# Fitting a nanobody to a helical face of a DHHA1 domain

A surface that mixes greasy side chains with charged ones poses a double problem: a binder must cover the nonpolar patches while finding partners for the polar groups it removes from water. The site considered here, on a DHHA1 domain-containing protein from Eubacteriales, was such a surface. Alanine, tyrosine and methionine lay among charged residues along a helix, beside polar loops and the end of a second helix. All structures and binding outcomes described here were computed, not measured.

Target sequence: MALLAVKFNDKINLVFACSKNLKDINMGVLLKDAINLIDGKGGGSKVLAQGGGKNNGNLEATLDYAFMKIEKTL

Starting nanobody (VHH) sequence: QVQLVESGGGLVQAGGSLRLSCAASGFTGPIVHMYWYRQAPGKEREWVAAIYGSEGTPRYADSVKGRFTISRDNAKNTVYLQMNSLKPEDTAVYYCNVNVQYSADRYRNYWGQGTQVTVSA

Predicted structure:
Amino acid sequence: MALLAVKFNDKINLVFACSKNLKDINMGVLLKDAINLIDGKGGGSKVLAQGGGKNNGNLEATLDYAFMKIEKTL
Amino acid sequence: QVQLVESGGGLVQAGGSLRLSCAASGFTGPIVHMYWYRQAPGKEREWVAAIYGSEGTPRYADSVKGRFTISRDNAKNTVYLQMNSLKPEDTAVYYCNVNVQYSADRYRNYWGQGTQVTVSA
Repeated sequence: MALLAVKFNDKINLVFACSKNLKDINMGVLLKDAINLIDGKGGGSKVLAQGGGKNNGNLEATLDYAFMKIEKTL
Repeated sequence: QVQLVESGGGLVQAGGSLRLSCAASGFTGPIVHMYWYRQAPGKEREWVAAIYGSEGTPRYADSVKGRFTISRDNAKNTVYLQMNSLKPEDTAVYYCNVNVQYSADRYRNYWGQGTQVTVSA
């Protein structure tokens, strides 16, 4: 499972990926929920999602939110 | 226009307590998430605490777990940070941030101007 972020200037790009054997996790749903924290848009499949948003200071909280949602699913 | 007003900062001795408040107004949709950040001189701003969703799921940075408590009052659109067992390394300007839903899939993040917390030895 990978929750990746790249900062460049005033932008943040997110890539969320997981193995397909993690049946209860949906990266598309997770990313759509989390990406709003950086004023962004994105989506994808159950196993791979990506999107982009603003470098607004919320990256750490965005990743924490995503980890929290995964912890509650497992 | 959206306004966030932090209050409750000040000077306190180590081991003491402060309670920060941040009142949000001027937005047209619900506040979804609320946060506290802090920035000490010469350092990058760091996340301190979050309260996720209207049901209020709290999360904390490791450096403050067990000492700080975040809460929200939905009727007042206000987020609080109760800071106990304060240490000199907690000295910083504390900022609130709120995530507001404007429409079904549109969100905005707003920042306050900050309130100074100084913890003396």

Residues are numbered sequentially along each chain, not by an antibody convention. Each mutant was compared with the reference, meaning the best design up to that point.

## The CDR1 and CDR2 face

The S54P mutant brought no predicted gain or loss in binding. Ser54, in the binder's CDR2, had no persistent contact with the target, and neither did the proline. Elsewhere, binder Asn99 ceased to rest against target Leu37, at no evident cost. The loop apparently tolerated proline's restricted backbone, and the starting design remained the reference.

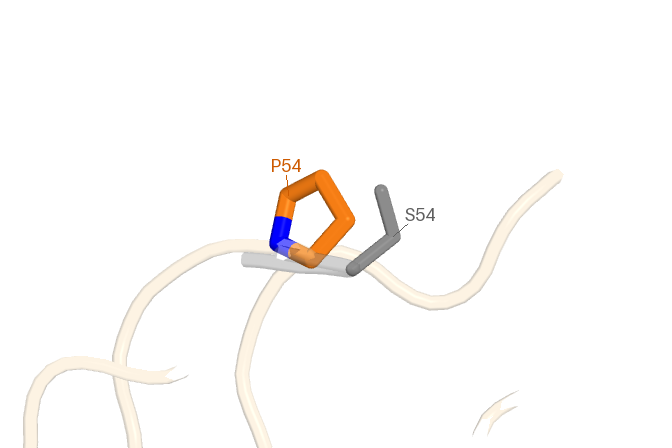
The S54P replacement, with the old side chain in gray and the new one in orange; target residues, blue in the close-ups, are too distant to appear here. In every panel, a dashed line is a polar contact in that particular model; the discussion ignores those that don't recur across predictions.

In silico, H33N lowered the expected affinity for the target. His33 in CDR1 had lain against target Tyr65, whereas the asparagine mutant could not be placed on the target with confidence. Asparagine retains some of histidine's hydrogen-bonding ability but lacks its ring, which suggested that a broad, flat surface mattered beside the tyrosine.

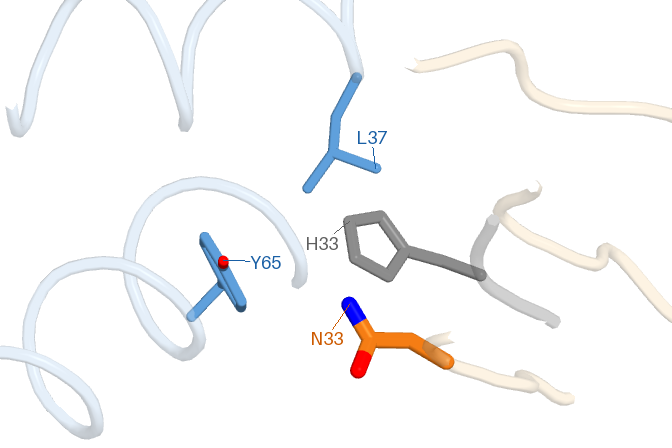
The H33N replacement, shown with target Leu37 and Tyr65.

Our model estimated that Y35D diminished binding. Tyr35 in CDR1 had covered target Ala61, and with aspartate no reliable bound arrangement emerged. An alanine on a helix leaves room for a large ring to approach closely. A short, charged side chain probably could not fill that space.

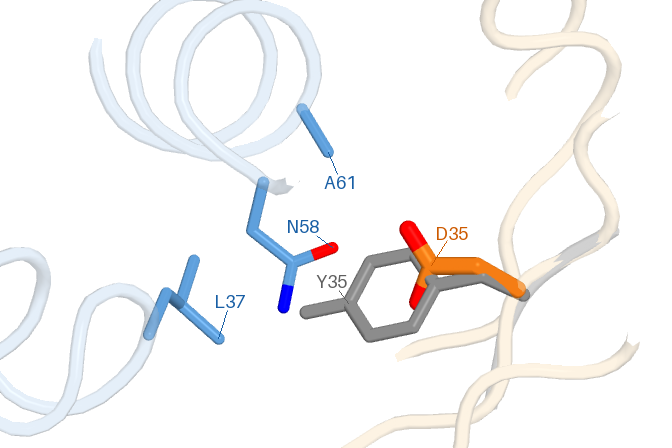
The Y35D mutant laid onto the reference pose, with target Leu37, Asn58 and Ala61.

According to the model, Y52D likely weakened binding. Tyr52 in CDR2 had packed against target Tyr65 and Met68 while hydrogen bonding to Asp64 and to the backbone of Ala61 and Tyr65. The mutant's position on the target was uncertain. Aspartate removed the ring and would have brought a negative charge near target Asp64, and either change could have been costly.

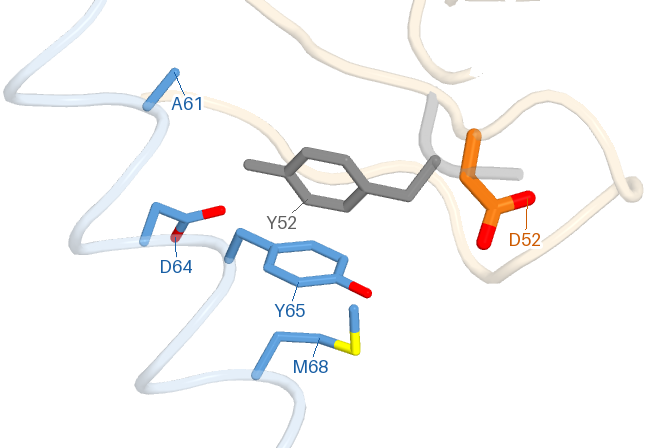
The Y52D mutant laid onto the reference pose, with target Ala61, Asp64, Tyr65 and Met68.

## The flanks of the interface

Benchmarked against the reference, the N109L mutant ranked about equally for predicted binding. Asn109 in CDR3 had formed hydrogen bonds to target Asp39 and the backbone of Leu37. Leucine gave these up and leaned on Leu37 instead. The nonpolar contact may have roughly repaid the lost polar ones, and the replacement was not retained.

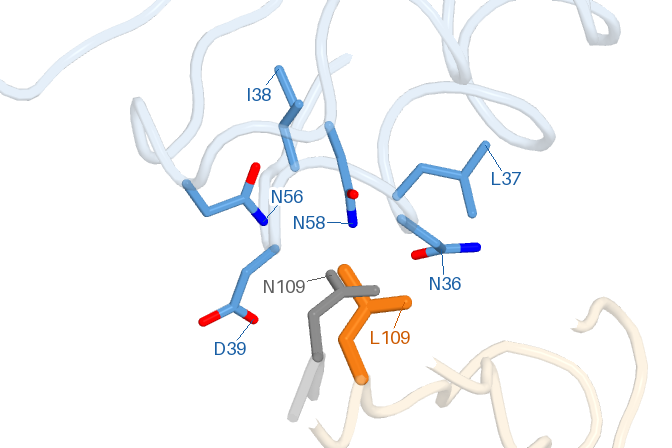
The N109L replacement, with nearby target residues including Leu37, Asp39 and Asn56.

R59M was predicted to disfavor complex formation. Arg59 in CDR2 had lain along target Asp64 and Met68, forming salt bridges with Asp64 and Glu71. Methionine offered a long, flexible chain without the charge, and the mutant had no well-defined binding mode. Nonpolar contact alone seemed insufficient on this acidic stretch of helix.

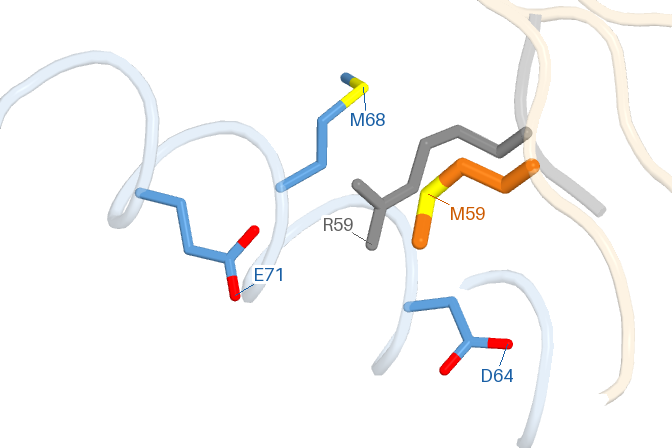
The R59M replacement, shown with target Asp64, Met68 and Glu71.

The R106K mutant was neither better nor worse in the calculations. Neither arginine nor lysine at this CDR3 position engaged the target consistently. The exchange preserved the positive charge and presumably disturbed little, so the reference stood.

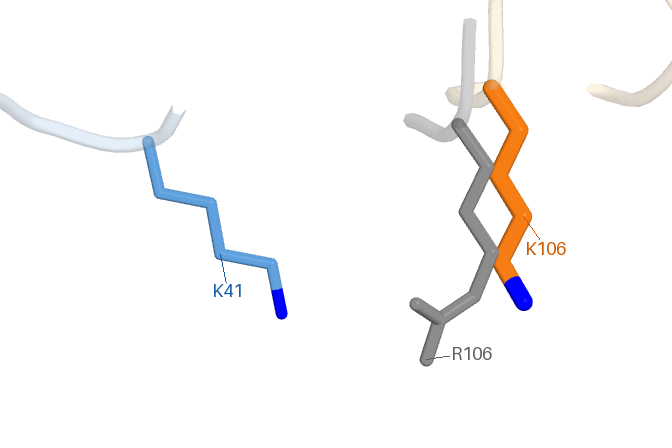
The R106K replacement, shown with target Lys41.

In silico, R59I reduced affinity for the target. The salt bridges from binder Arg59 to target Asp64 and Glu71 were no longer possible, and no dependable complex was obtained. Isoleucine is uncharged and branches close to the backbone, so it probably lacked both the attraction and the reach needed to span acids two helical turns apart.

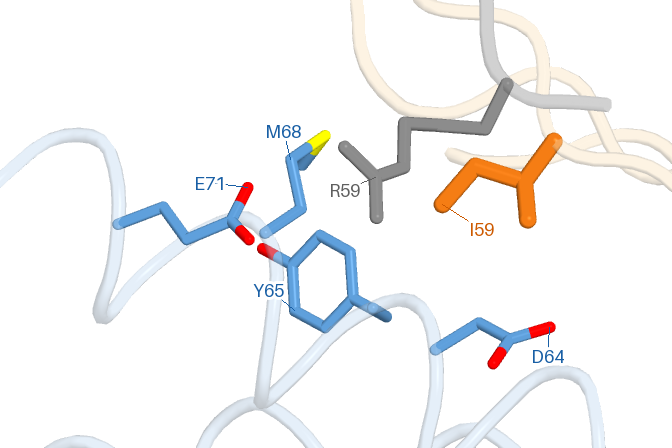
The R59I replacement, shown with target Asp64, Tyr65, Met68 and Glu71.

Our model estimated that G29Y left binding essentially unchanged. Gly29 in CDR1 made no lasting contact with the target, and the much larger tyrosine found none either. The added aromatic surface apparently lay too far away to be useful, and it was not carried forward.

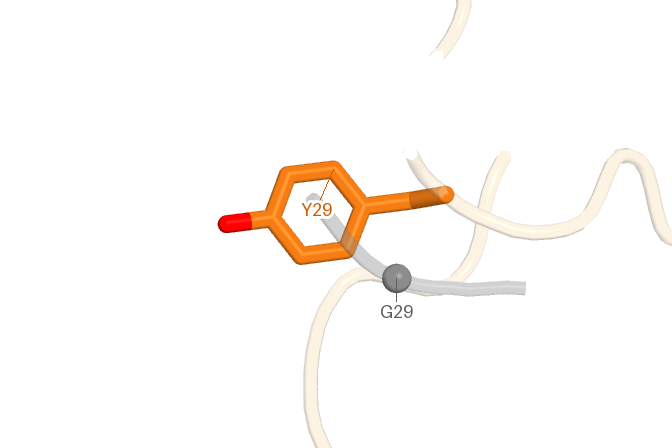
The G29Y replacement, with no target residue near enough to be drawn.

## The base of CDR3

According to the model, N97G likely enhanced binding by a large margin. Asn97 in CDR3 had only grazed target Asn58, and glycine made no stable contact at all. The gains appeared elsewhere: binder Tyr35 now packed against Asn58 and hydrogen bonded to it, while binder Tyr37, in the framework, acquired a hydrogen bond to the backbone of target Ala61. Binder Asn99 lost its contact with target Leu37.

A plausible reading was that the asparagine had been in the way, and that removing it let the tyrosines settle against the target. A replacement can thus act through its neighbors. The N97G mutant became the reference.

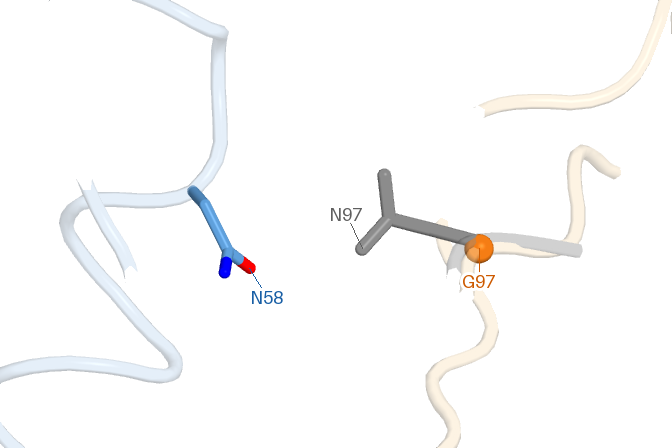
The N97G replacement, shown with target Asn58.

Benchmarked against this new reference, the N109T mutant ranked far higher for predicted binding. Binder Asn109 had rested on target Leu37 and Asp39, with hydrogen bonds to Asp39 and to the backbone of Asn36 and Leu37. Threonine gave up that packing and the Asn36 bond. It kept the Leu37 bond, still held Asp39 through both side chain and backbone, and added a hydrogen bond to target Asn56.

Farther away, binder Asp105 formed a salt bridge with target Lys41, and binder Trp111 bonded to the backbone of target Asn56. Binder Tyr37 gained packing against target Ala61 but lost a hydrogen bond to the backbone of Gly57. Threonine's compact shape and preference for extended backbone may have seated CDR3 more favorably while its hydroxyl maintained polar contact. N97G/N109T became the reference.

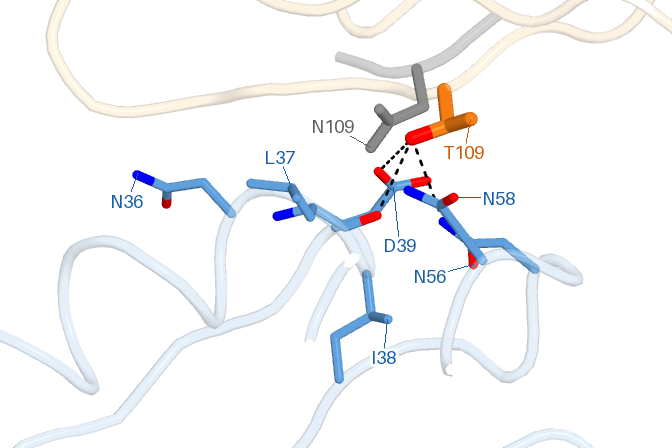
The N109T replacement, with nearby target residues including Asn36, Leu37, Asp39 and Asn56.

## In and around the helix-facing surface

R59L was predicted to disfavor complex formation strongly. In the reference, binder Arg59 still bridged target Asp64 and Glu71 and lay against Met68. With leucine, the model could not settle on a bound orientation. Leucine might suit a neighboring methionine, but it offered nothing to the carboxylates, which probably explained the loss.

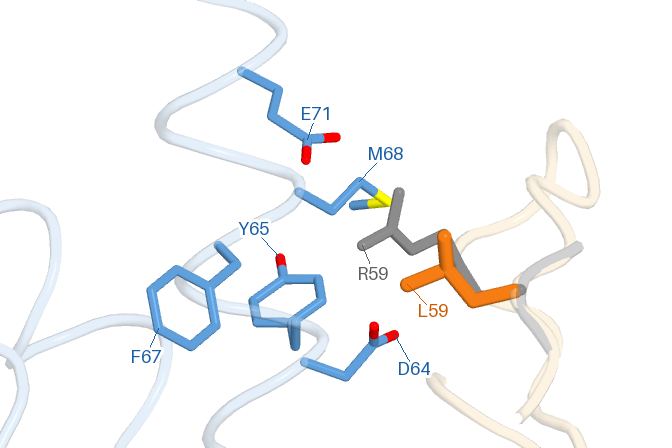
The R59L mutant laid onto the reference pose, with target residues including Asp64, Met68 and Glu71.

The Y52I mutant was dropped, as it was expected to bind far worse. Binder Tyr52 had hydrogen bonded to target Asp64 and the backbone of Ala61 while contacting Tyr65 and Met68. The isoleucine mutant yielded no trustworthy placement. Taken with Y52D, this suggested that neither polarity nor hydrophobicity alone could stand in for a ring tipped with a hydroxyl.

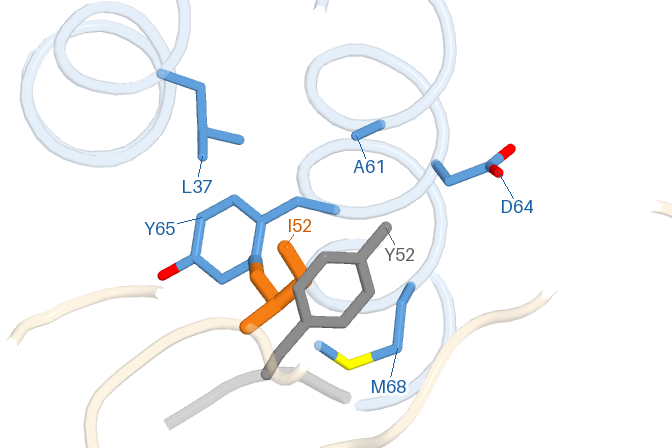
The Y52I replacement, with target residues including Ala61, Asp64, Tyr65 and Met68.

In silico, R59N lowered affinity sharply. The binder's new asparagine still touched target Asp64 and hydrogen bonded to it, but arginine's salt bridges and its contact with Met68 were gone. Binder Thr57 also lost its packing against Met68. A short, neutral hydrogen-bond donor appeared to be a poor substitute for a long cation.

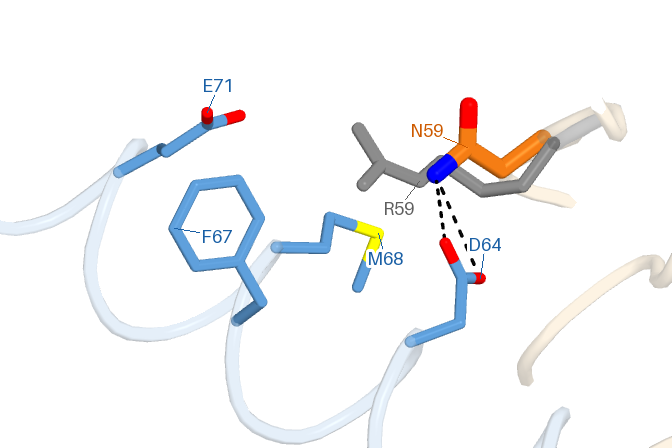
The R59N replacement, shown with target Asp64, Phe67, Met68 and Glu71.

Our model estimated that Y35S greatly diminished binding. Binder Tyr35 had nestled among target Leu37, Asn58 and Ala61, with a hydrogen bond to Asn58, whereas serine scarcely reached Asn58. Binder Tyr37 also lost its packing against Ala61. New hydrogen bonds, from Tyr37 to the backbone of target Gly57 and from binder Tyr107 to target Asn36, apparently could not offset the missing ring.

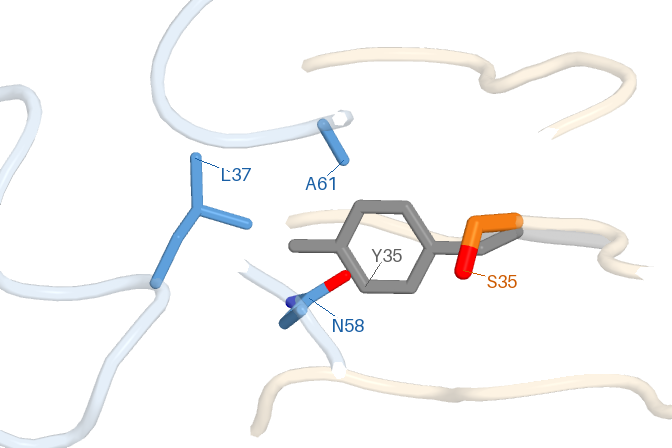
The Y35S replacement, shown with target Leu37, Asn58 and Ala61.

According to the model, Y35N likely weakened binding. Asparagine only brushed target Asn58, forfeiting the tyrosine's hydrogen bond and its hold on Leu37 and Ala61. Binder Tyr37 gained a hydrogen bond to the backbone of target Gly57, and binder Asn99 and Trp111 came to rest on target Leu37 and Gly57, respectively. Aspartate, serine and asparagine had all fallen short here, pointing to a need for tyrosine's bulk and reach.

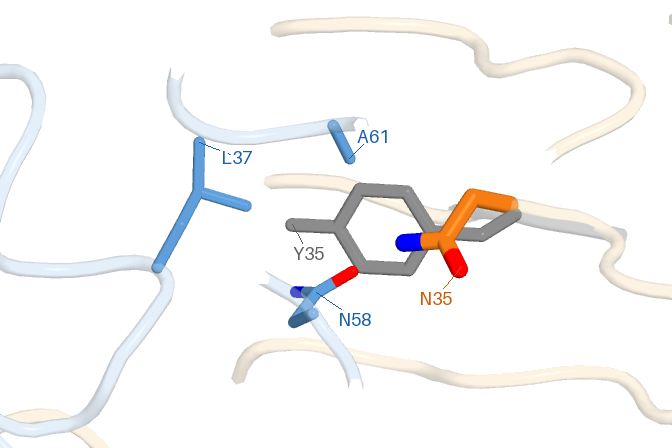
The Y35N replacement, shown with target Leu37, Asn58 and Ala61.

Benchmarked against the reference, the V32T mutant ranked far lower for predicted binding. Neither valine nor the similarly shaped threonine at this CDR1 position maintained contact with the target, so the contacts did not explain the result. One possibility was that the valine helped support the loop carrying binder His33.

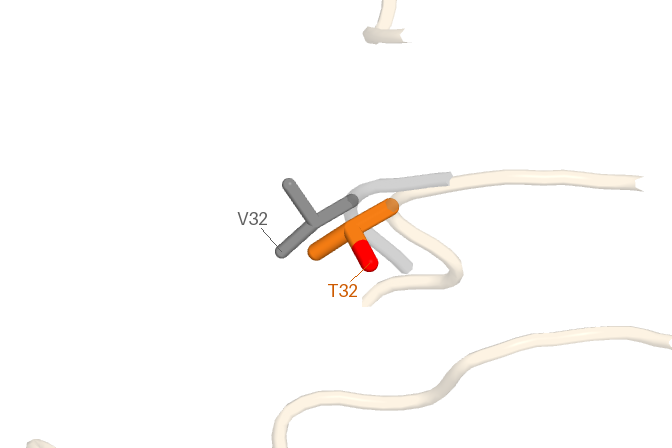
The V32T replacement, with no target residue near enough to be drawn.

R59T was computed to make complex formation much less favorable. Threonine could not reproduce the salt bridges from binder Arg59 to target Asp64 and Glu71, and the mutant's bound geometry was unresolved. Every replacement tried at this position had removed the positive charge and shortened the side chain, the likeliest shared causes of the losses.

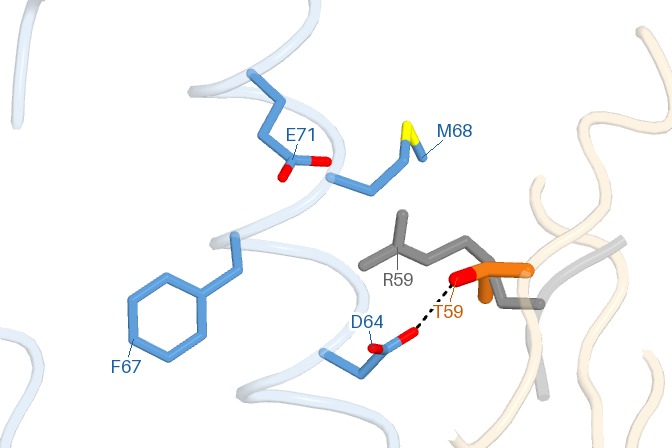
The R59T replacement, shown with target Asp64, Phe67, Met68 and Glu71.

## The interface as a whole

The best design was N97G/N109T. It was predicted to bind far better than the starting nanobody, and its interface was modelled with confidence.

Final sequence: QVQLVESGGGLVQAGGSLRLSCAASGFTGPIVHMYWYRQAPGKEREWVAAIYGSEGTPRYADSVKGRFTISRDNAKNTVYLQMNSLKPEDTAVYYCGVNVQYSADRYRTYWGQGTQVTVSA

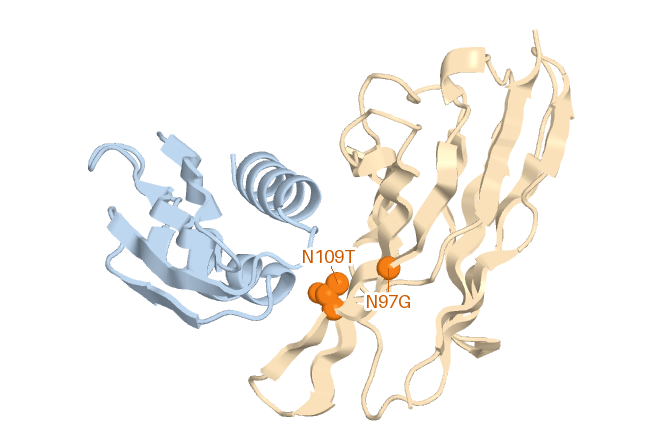
The final complex, with the target in pale blue, the binder in pale orange and the replaced residues, N97G/N109T, as orange spheres.

The predictions favored a binder that met the target's helical face with rings and a long positive side chain. These were His33 against target Leu37 and Tyr65, Tyr35 among target Leu37, Asn58 and Ala61, Tyr52 beside target Asp64, Tyr65 and Met68, and Arg59 spanning target Asp64 and Glu71. The binder's framework residues Tyr37 and Trp47 extended this surface around target Ala61, although neither was varied. In CDR3, the predictions favored glycine over asparagine at position 97, apparently to make room, and threonine at 109 to hydrogen bond with target Asp39 and Asn56.

The replacements tried at binder positions 29, 54 and 106 made little predicted difference. The changes to avoid, by the same predictions, were removing the rings at 33, 35 or 52, neutralizing position 59, and putting polar threonine in place of Val32, even though that valine had no steady partner on the target.